A phenylalanine at the end of a helix is the landmark of this site on the bacterial sulfur reduction protein DsrE. Beside it, helix and strand residues form a largely hydrophobic surface with charged edges.

Target: MAEKKFVFIITHSFDNPDKAAGALQLATNMKAFDAEVDIFLMDKGVTLAKKGFAETVEWQKKDEFSPLHELIKTLSEDLDVKFYVCASCVKHFDIDKANLIPNAEIKPGSFLGEMLMERQGLTF

Starting minibinder, 84 residues: SARPPPPLPRSDFSPKAAAQFLGGLRLLMGDPDSFDNVEQIFDAMLELLDDYKETPDVVEFRRQLRELQAEFRALRARVEAAAQ

This is the structural model for those sequences.
Amino acid sequence: MAEKKFVFIITHSFDNPDKAAGALQLATNMKAFDAEVDIFLMDKGVTLAKKGFAETVEWQKKDEFSPLHELIKTLSEDLDVKFYVCASCVKHFDIDKANLIPNAEIKPGSFLGEMLMERQGLTF
Amino acid sequence: SARPPPPLPRSDFSPKAAAQFLGGLRLLMGDPDSFDNVEQIFDAMLELLDDYKETPDVVEFRRQLRELQAEFRALRARVEAAAQ
């Protein structure tokens, strides 16, 4: 079977931790099962790529599921998954290349358009 | 050179990763805006499992996935009917 290629487009973070965590958990496990997975963050989701931010997110289900920052660390560092950060959102959230998590890059929206030519997009 | 041999079935299945996958699906099933994504993820994961050696753990995870998929489709039907 040909490899499945995805981009997880995550638009939530502190504002909807269940949705952010659900998307990150599925991305982690699909990558571990050898799907090709990249992550594109936009809107409030860009804060997931801000170094130190995910640790501050209050999430009532954190004892039931992995914490957000652990999910991000696994994807970014252990699974070498790219986190692309929407350029139009970074100024509002005080994000620049100096305060990104590992394996993250700032990219314009046109980059997402290019990814979608080759990947199945899943928006969360 | 000759045709490469078919890849061997994977034997590195992780029951922990599988349980976490089910947990992630349950989180997203609570959000109707995610229903199309959830449907696609079920299909993708069932396909990915075809690459694994059919151990008892893989068989059980496939069963759990199909059971959760049925639960999801019933939930989706109720939610979509209520929105009429």
């Amino acid at each position: 079977m040909a490899e499945k290629k995805f981009v997880f487009i995550i638009t939530h973070s502190f504002d909807n931790p269940d949705k952010a965590a659900g998307a990150l958990q599925l991305a982690t496990n699909m990558k571990a099962f050898d799907a090709e997975v990249d992550i594109f963050l936009m809107d409030k989701g860009v804060t997931l790529a801000k170094k130190g931010f995910a640790e501050t997110v209050e999430w009532q289900k954190k004892d039931e599921f992995s914490p957000l920052h652990e999910l991000i660390k696994t994807l970014s560092e252990d699974l070498d998954v790219k986190f692309y950060v929407c350029a139009s959102c970074v100024k509002h959230f005080d994000i620049d290349k100096a305060n990104l998590i590992p394996n993250a890059e700032i990219k314009p929206g046109s980059f997402l358009g290019e990814m979608l030519m080759e990947r199945q997009g899943l928006t969360f | 050179s000759a045709r490469p041999p078919p890849p061997l079935p994977r034997s590195d299945f992780s029951p922990k990763a599988a349980a976490q996958f089910l947990g992630g699906l349950r989180l997203l099933m609570g959000d109707p805006d995610s229903f199309d994504n959830v449907e696609q993820i079920f299909d993708a994961m069932l396909e990915l499992l075809d690459d694994y050696k059919e151990t008892p753990d893989v068989v059980e995870f496939r069963r759990q996935l199909r059971e959760l998929q049925a639960e999801f489709r019933a939930l989706r039907a109720r939610v979509e009917a209520a929105a009429q």

All structures and binding effects here are model predictions, so experiments might disagree. Each design is built on, and compared with, the best so far, which I call the incumbent.

L25V plus L27M against the starting incumbent is a predicted tie. Both sit in the binder's first helix. Val25 hardly reaches target Leu26, and Met27 keeps target Asp18 but gives up Ala21 and Phe65. The thinner contact seems tolerated, but neither mutation is kept.

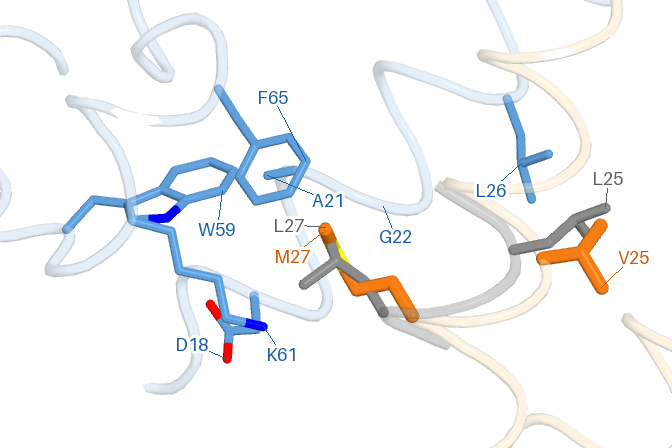
L25V and L27M near target Asp18, Ala21, Leu26 and Phe65, with old side chains gray, new ones orange and target residues blue. Only one of the repeated predictions is pictured each time, with dashes for its possible hydrogen bonds; a bond that most other predictions lack is treated as absent in the text.

If I had to sum up the prediction for G23Q in a word, it'd be neutral. Glutamine on the first helix rests against target Phe65, which glycine only grazes, but the added contact brings no clear benefit. The incumbent stays.

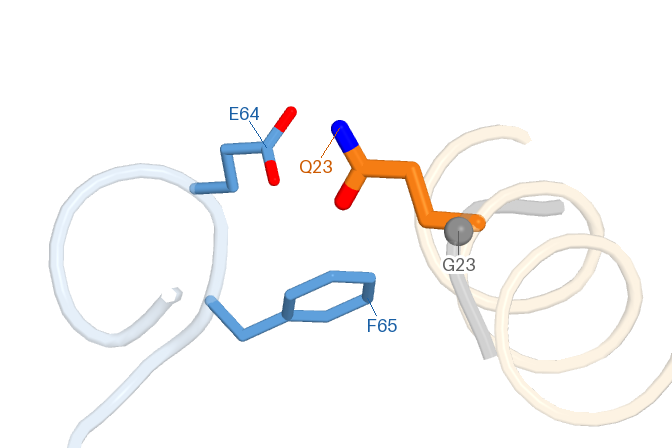
G23Q beside target Glu64 and Phe65.

Bearing R10K, E47W and L48I, the binder is predicted to bind far more strongly. Its loop residue Lys10 preserves the salt bridge to target Asp34. In the second helix, Trp47 trades glutamate's salt bridge with target Lys4 for a backbone hydrogen bond and packing against Lys4 and Phe6. Binder Ile48 settles among target Phe6, Met30, Phe33 and Ala35, a patch leucine scarcely reaches. Fuller hydrophobic burial is the likely reason, though no single mutation can claim it. All three carry forward.

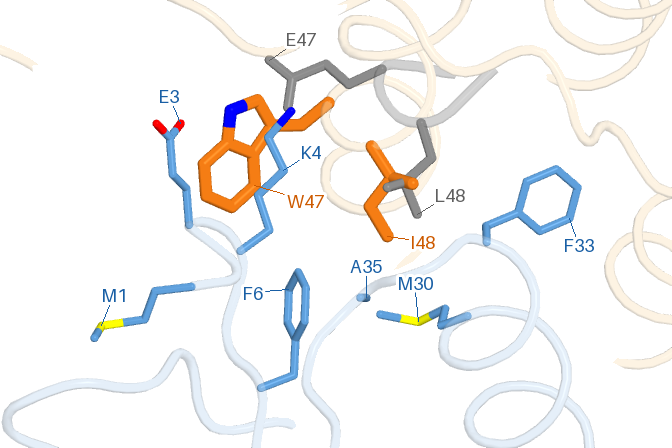
E47W and L48I with target Lys4, Phe6, Met30, Phe33 and Ala35.

My comment on N37H with Q40L is that it seems to help predicted binding a great deal. On the second helix, His37 retains asparagine's hydrogen bond to the backbone of target Thr123 and extends its packing from Phe124 to Leu122 and Thr123. Binder Leu40 meets target Leu122 as glutamine does, but presumably makes a better nonpolar partner. The pair joins the incumbent.

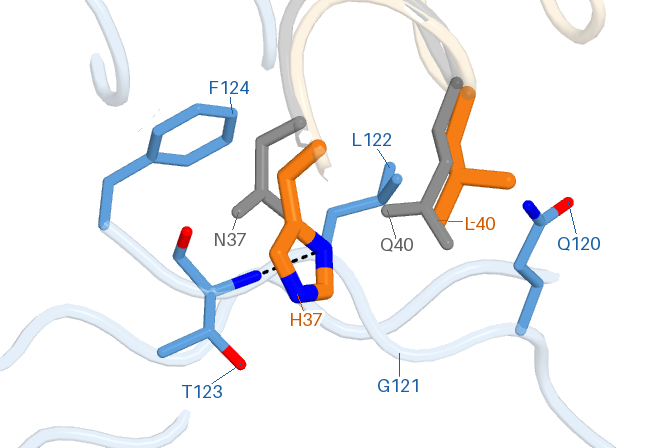
N37H and Q40L along target Leu122, Thr123 and Phe124.

The modelled interface for L28Y is likely far worse than the incumbent's. Leu28, in the first helix, lies against target Lys19, Gly22, Leu26 and Phe124. Tyrosine loses Phe124, and binder residues 17, 20 and 21 lose their hydrogen bonds to target Asn29. I infer that the larger ring keeps the helix from seating properly. Leucine stays.

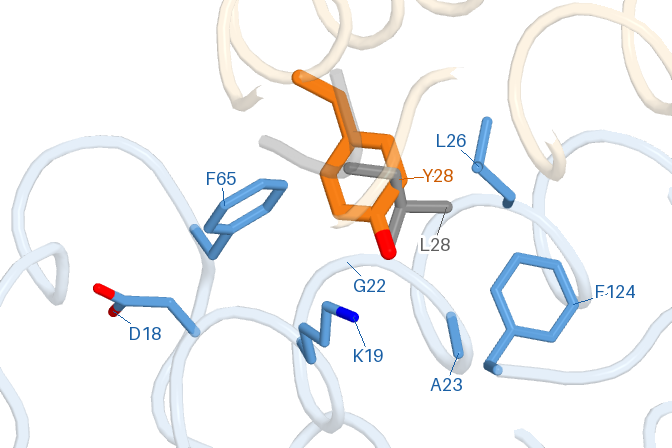
L28Y among target Lys19, Gly22, Leu26 and Phe124.

V38F versus the incumbent, on predicted binding: advantage to the incumbent. Val38 in the second helix only brushes target Phe124, and phenylalanine finds no lasting contact at all. Nearby, binder Ser34 loses target Phe124 and binder His37 loses target Leu122, which suggests the added bulk disturbs its neighbours.

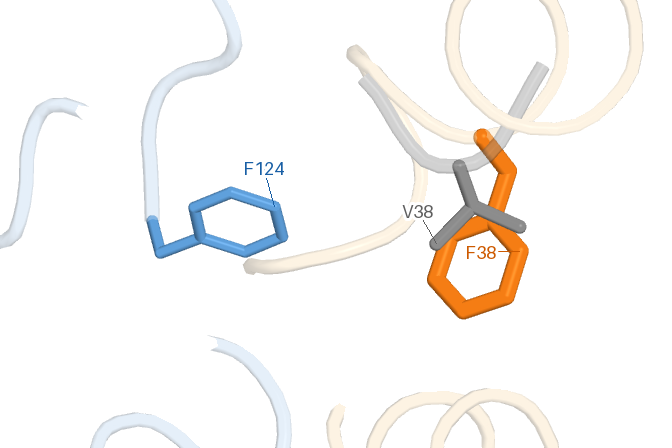
V38F near target Phe124.

In a couple of words, the prediction for P7T with I48E is much worse. Binder loop position 7 has no stable contact either way, whereas Glu48 abandons nearly all of isoleucine's packing with target Phe6, Met30, Phe33 and Ala35. A carboxylate is costly to bury in such a greasy patch, making it the main suspect. Both mutations are dropped.

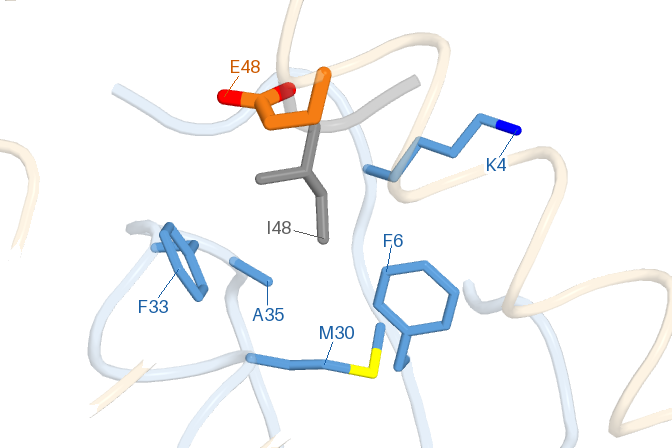
I48E facing target Phe6, Met30, Phe33 and Ala35.

With I41A, the binder is expected to bind more strongly. Ile41 in the second helix touches target Phe8, Leu26, Leu122 and Phe124, and alanine gives up almost all of that, so the local contacts don't explain the gain. Further along, binder Met45 picks up target Met30 and binder Leu49 picks up target Phe33, so perhaps a smaller residue lets the helix settle better. This design becomes the incumbent.

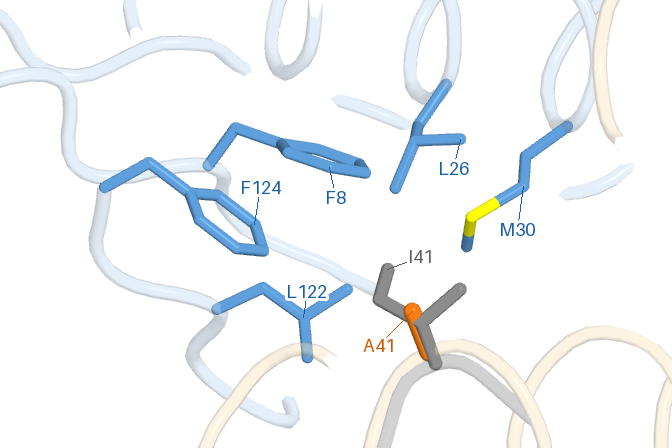
I41A with target Phe8, Leu26, Leu122 and Phe124.

M45L, W47D and I48V together seem to hurt predicted binding badly. Along the second helix, Leu45 exchanges target Phe33 for Leu26. Asp47 forms a salt bridge with target Lys4 but loses tryptophan's packing and backbone hydrogen bond, and the shorter Val48 no longer reaches target Met30 or Ala35. Binder Lys10 also parts from target Asp34. New charge pairs apparently cannot cover these losses, and the incumbent stands.

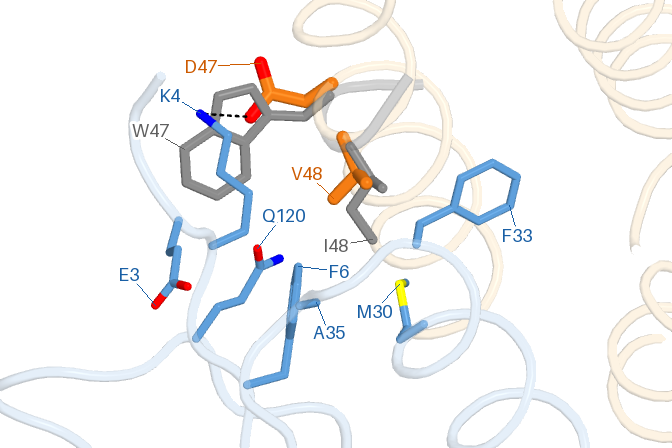
W47D and I48V near target Lys4, Phe6, Met30 and Phe33.

For Q20F plus L25F, both in the first helix, the computed interface is likely worse than the incumbent's. Phe20 cannot make glutamine's side-chain hydrogen bond to target Asn29 and only skims Gln25. Phe25 still meets target Leu26, but binder Phe21 shifts from target Leu26 and Met30 toward Ala32 and Phe33. Either ring could be responsible, and neither is kept.

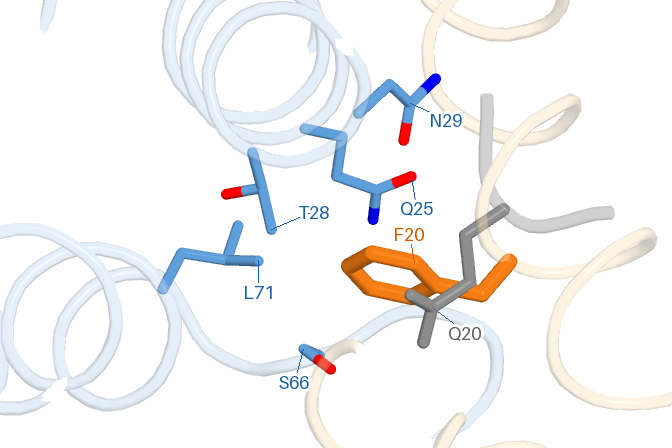
Q20F beside target Gln25, Asn29 and Ser66.

Set K10H, F21Q and A44W against the incumbent, and the predicted advantage goes heavily to the incumbent. Binder His10 loses the salt bridge to target Asp34, and Gln21 keeps target Asn29 but loses Leu26 and Met30. Where Ala44 touches only target Phe6, Trp44 adds Met30, Phe33, Ala35 and a hydrogen bond to the Glu3 backbone. The whole binder shifts, however, possibly to make room for that ring. The three effects can't be separated.

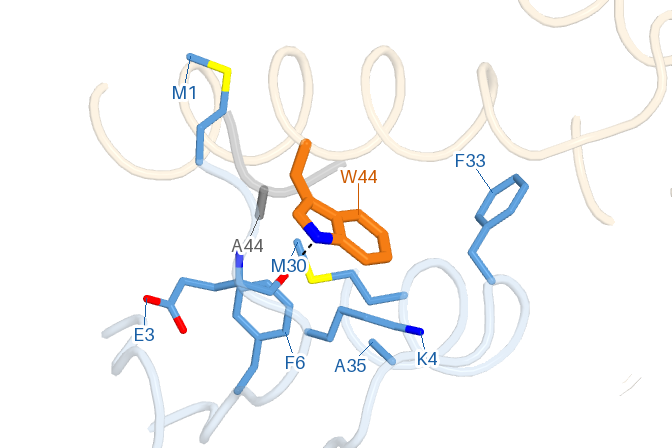
A44W among target Glu3, Phe6, Met30, Phe33 and Ala35.

My word for the computed effect of K10R with H37Q is neutral. Arginine pairs with target Asp34 just as lysine does. Binder Gln37 loses target Leu122 but keeps Phe124 and the hydrogen bond to the Thr123 backbone. Much the same chemistry survives, and the incumbent is unchanged.

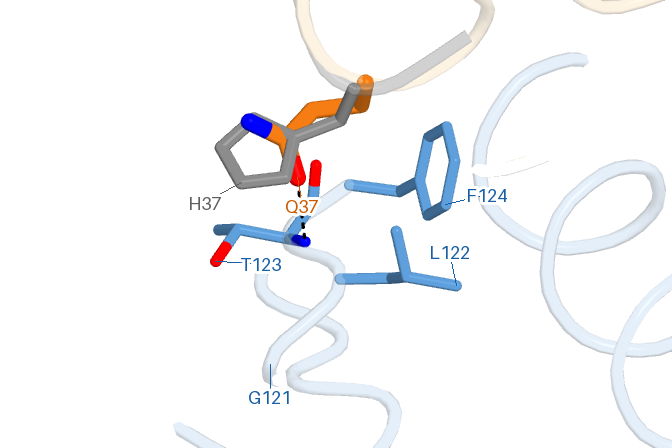
H37Q along target Leu122, Thr123 and Phe124.

Carrying M45L alone, the binder is predicted to bind less strongly. Methionine spans target Met30 and Phe33, while leucine here holds only Phe33, and binder Trp47 loses its backbone hydrogen bond to target Lys4. Leucine fails to span that pair in the earlier triple mutant too, so a flexible, unbranched chain probably fits better. Met45 stays.

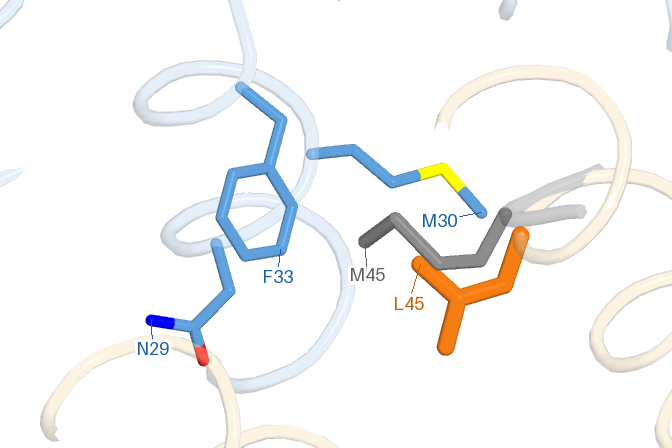
M45L beside target Asn29, Met30 and Phe33.

S14D with L28I seems not to matter for predicted binding. Binder loop position 14 remains at the fringe of target Phe33. Ile28 lets go of target Lys19 and Leu26 but keeps Gly22 and, unlike tyrosine, Phe124. A similarly sized aliphatic residue appears acceptable, though the design is not adopted.

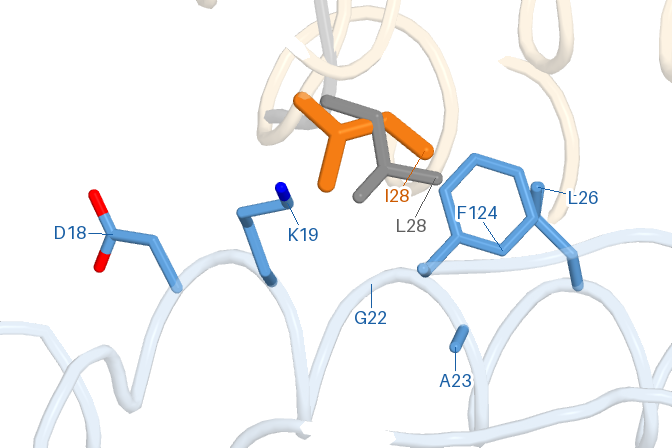
L28I among target Lys19, Gly22, Leu26 and Phe124.

The modelled interface with S14G and L27G is likely far poorer than the incumbent's. Binder Ser14 has little contact to lose, but Leu27 covers target Asp18, Ala21, Trp59, Lys61 and Phe65, and glycine leaves that patch almost bare. Glycine also tends to destabilize helices, so I suspect position 27, although the pair isn't tested separately. Both are discarded.

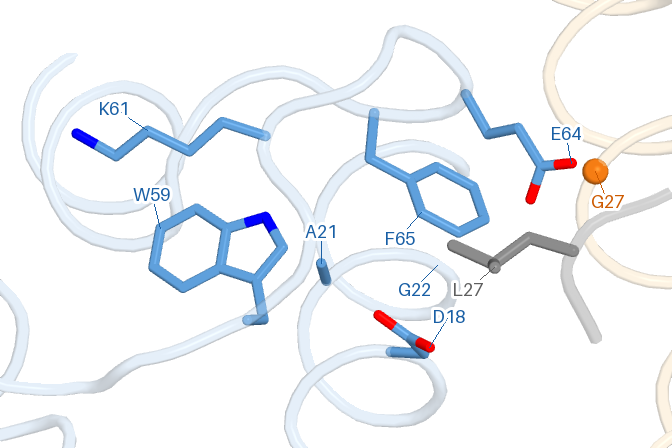
L27G facing target Asp18, Ala21, Trp59, Lys61 and Phe65.

K10I, A17E and H37S versus the incumbent come out as a predicted tie. Binder Ile10 touches target Asp34 without a salt bridge. Glu17, in the first helix, keeps alanine's contact with target Phe33 and adds Ala32 and hydrogen bonds to Asn29. Ser37 packs less than histidine but still bonds to the backbone of target Thr123. Gains and losses may cancel, and the incumbent remains.

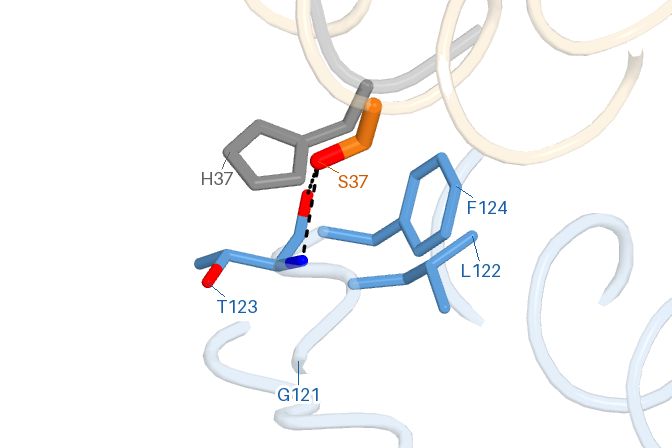
H37S beside target Leu122, Thr123 and Phe124.

The best design overall carries R10K, N37H, Q40L, I41A, E47W and L48I. It is predicted to bind far better than the start, with a confidently modelled interface.

Its sequence: SARPPPPLPKSDFSPKAAAQFLGGLRLLMGDPDSFDHVELAFDAMLWILDDYKETPDVVEFRRQLRELQAEFRALRARVEAAAQ

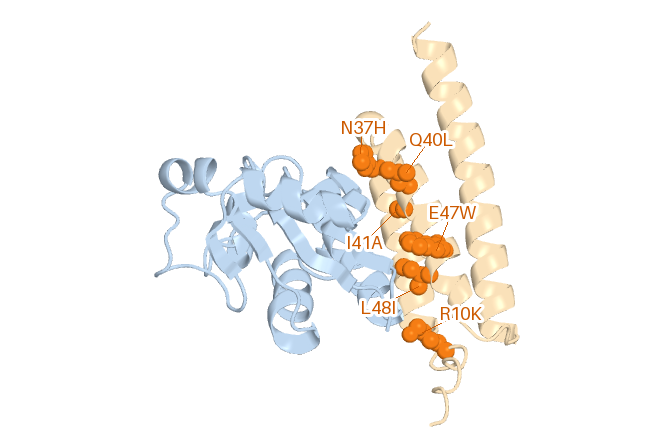
The final complex, with the target pale blue, the binder pale orange and side chains that differ from the start as orange spheres.

For this target, the predictions favor well-fitted hydrophobic side chains on two binder helices. On the second, that means Ile48 and flexible Met45 against target Met30 and Phe33, Trp47 over target Lys4 and Phe6, and Leu40 on target Leu122, with small residues at binder positions 41 and 44. On the first, it means Phe21 against target Leu26 and Met30, a substantial nonpolar residue at 27, and leucine or isoleucine at 28 reaching target Phe124.

Around that core, the favored design has Gln20 bonding to target Asn29 and a polar residue at 37 bonding to the backbone of target Thr123, a role several side chains can fill. Lysine or arginine at binder position 10 pairs with target Asp34, though one design ties without that bridge. The predictions disfavor aromatic bulk at binder positions 28 and 38 and leucine at 45. On the less direct evidence of combined mutations, they also disfavor acidic residues at 47 or 48, glycine at 27, glutamine at 21, and large rings at 20, 25 or 44.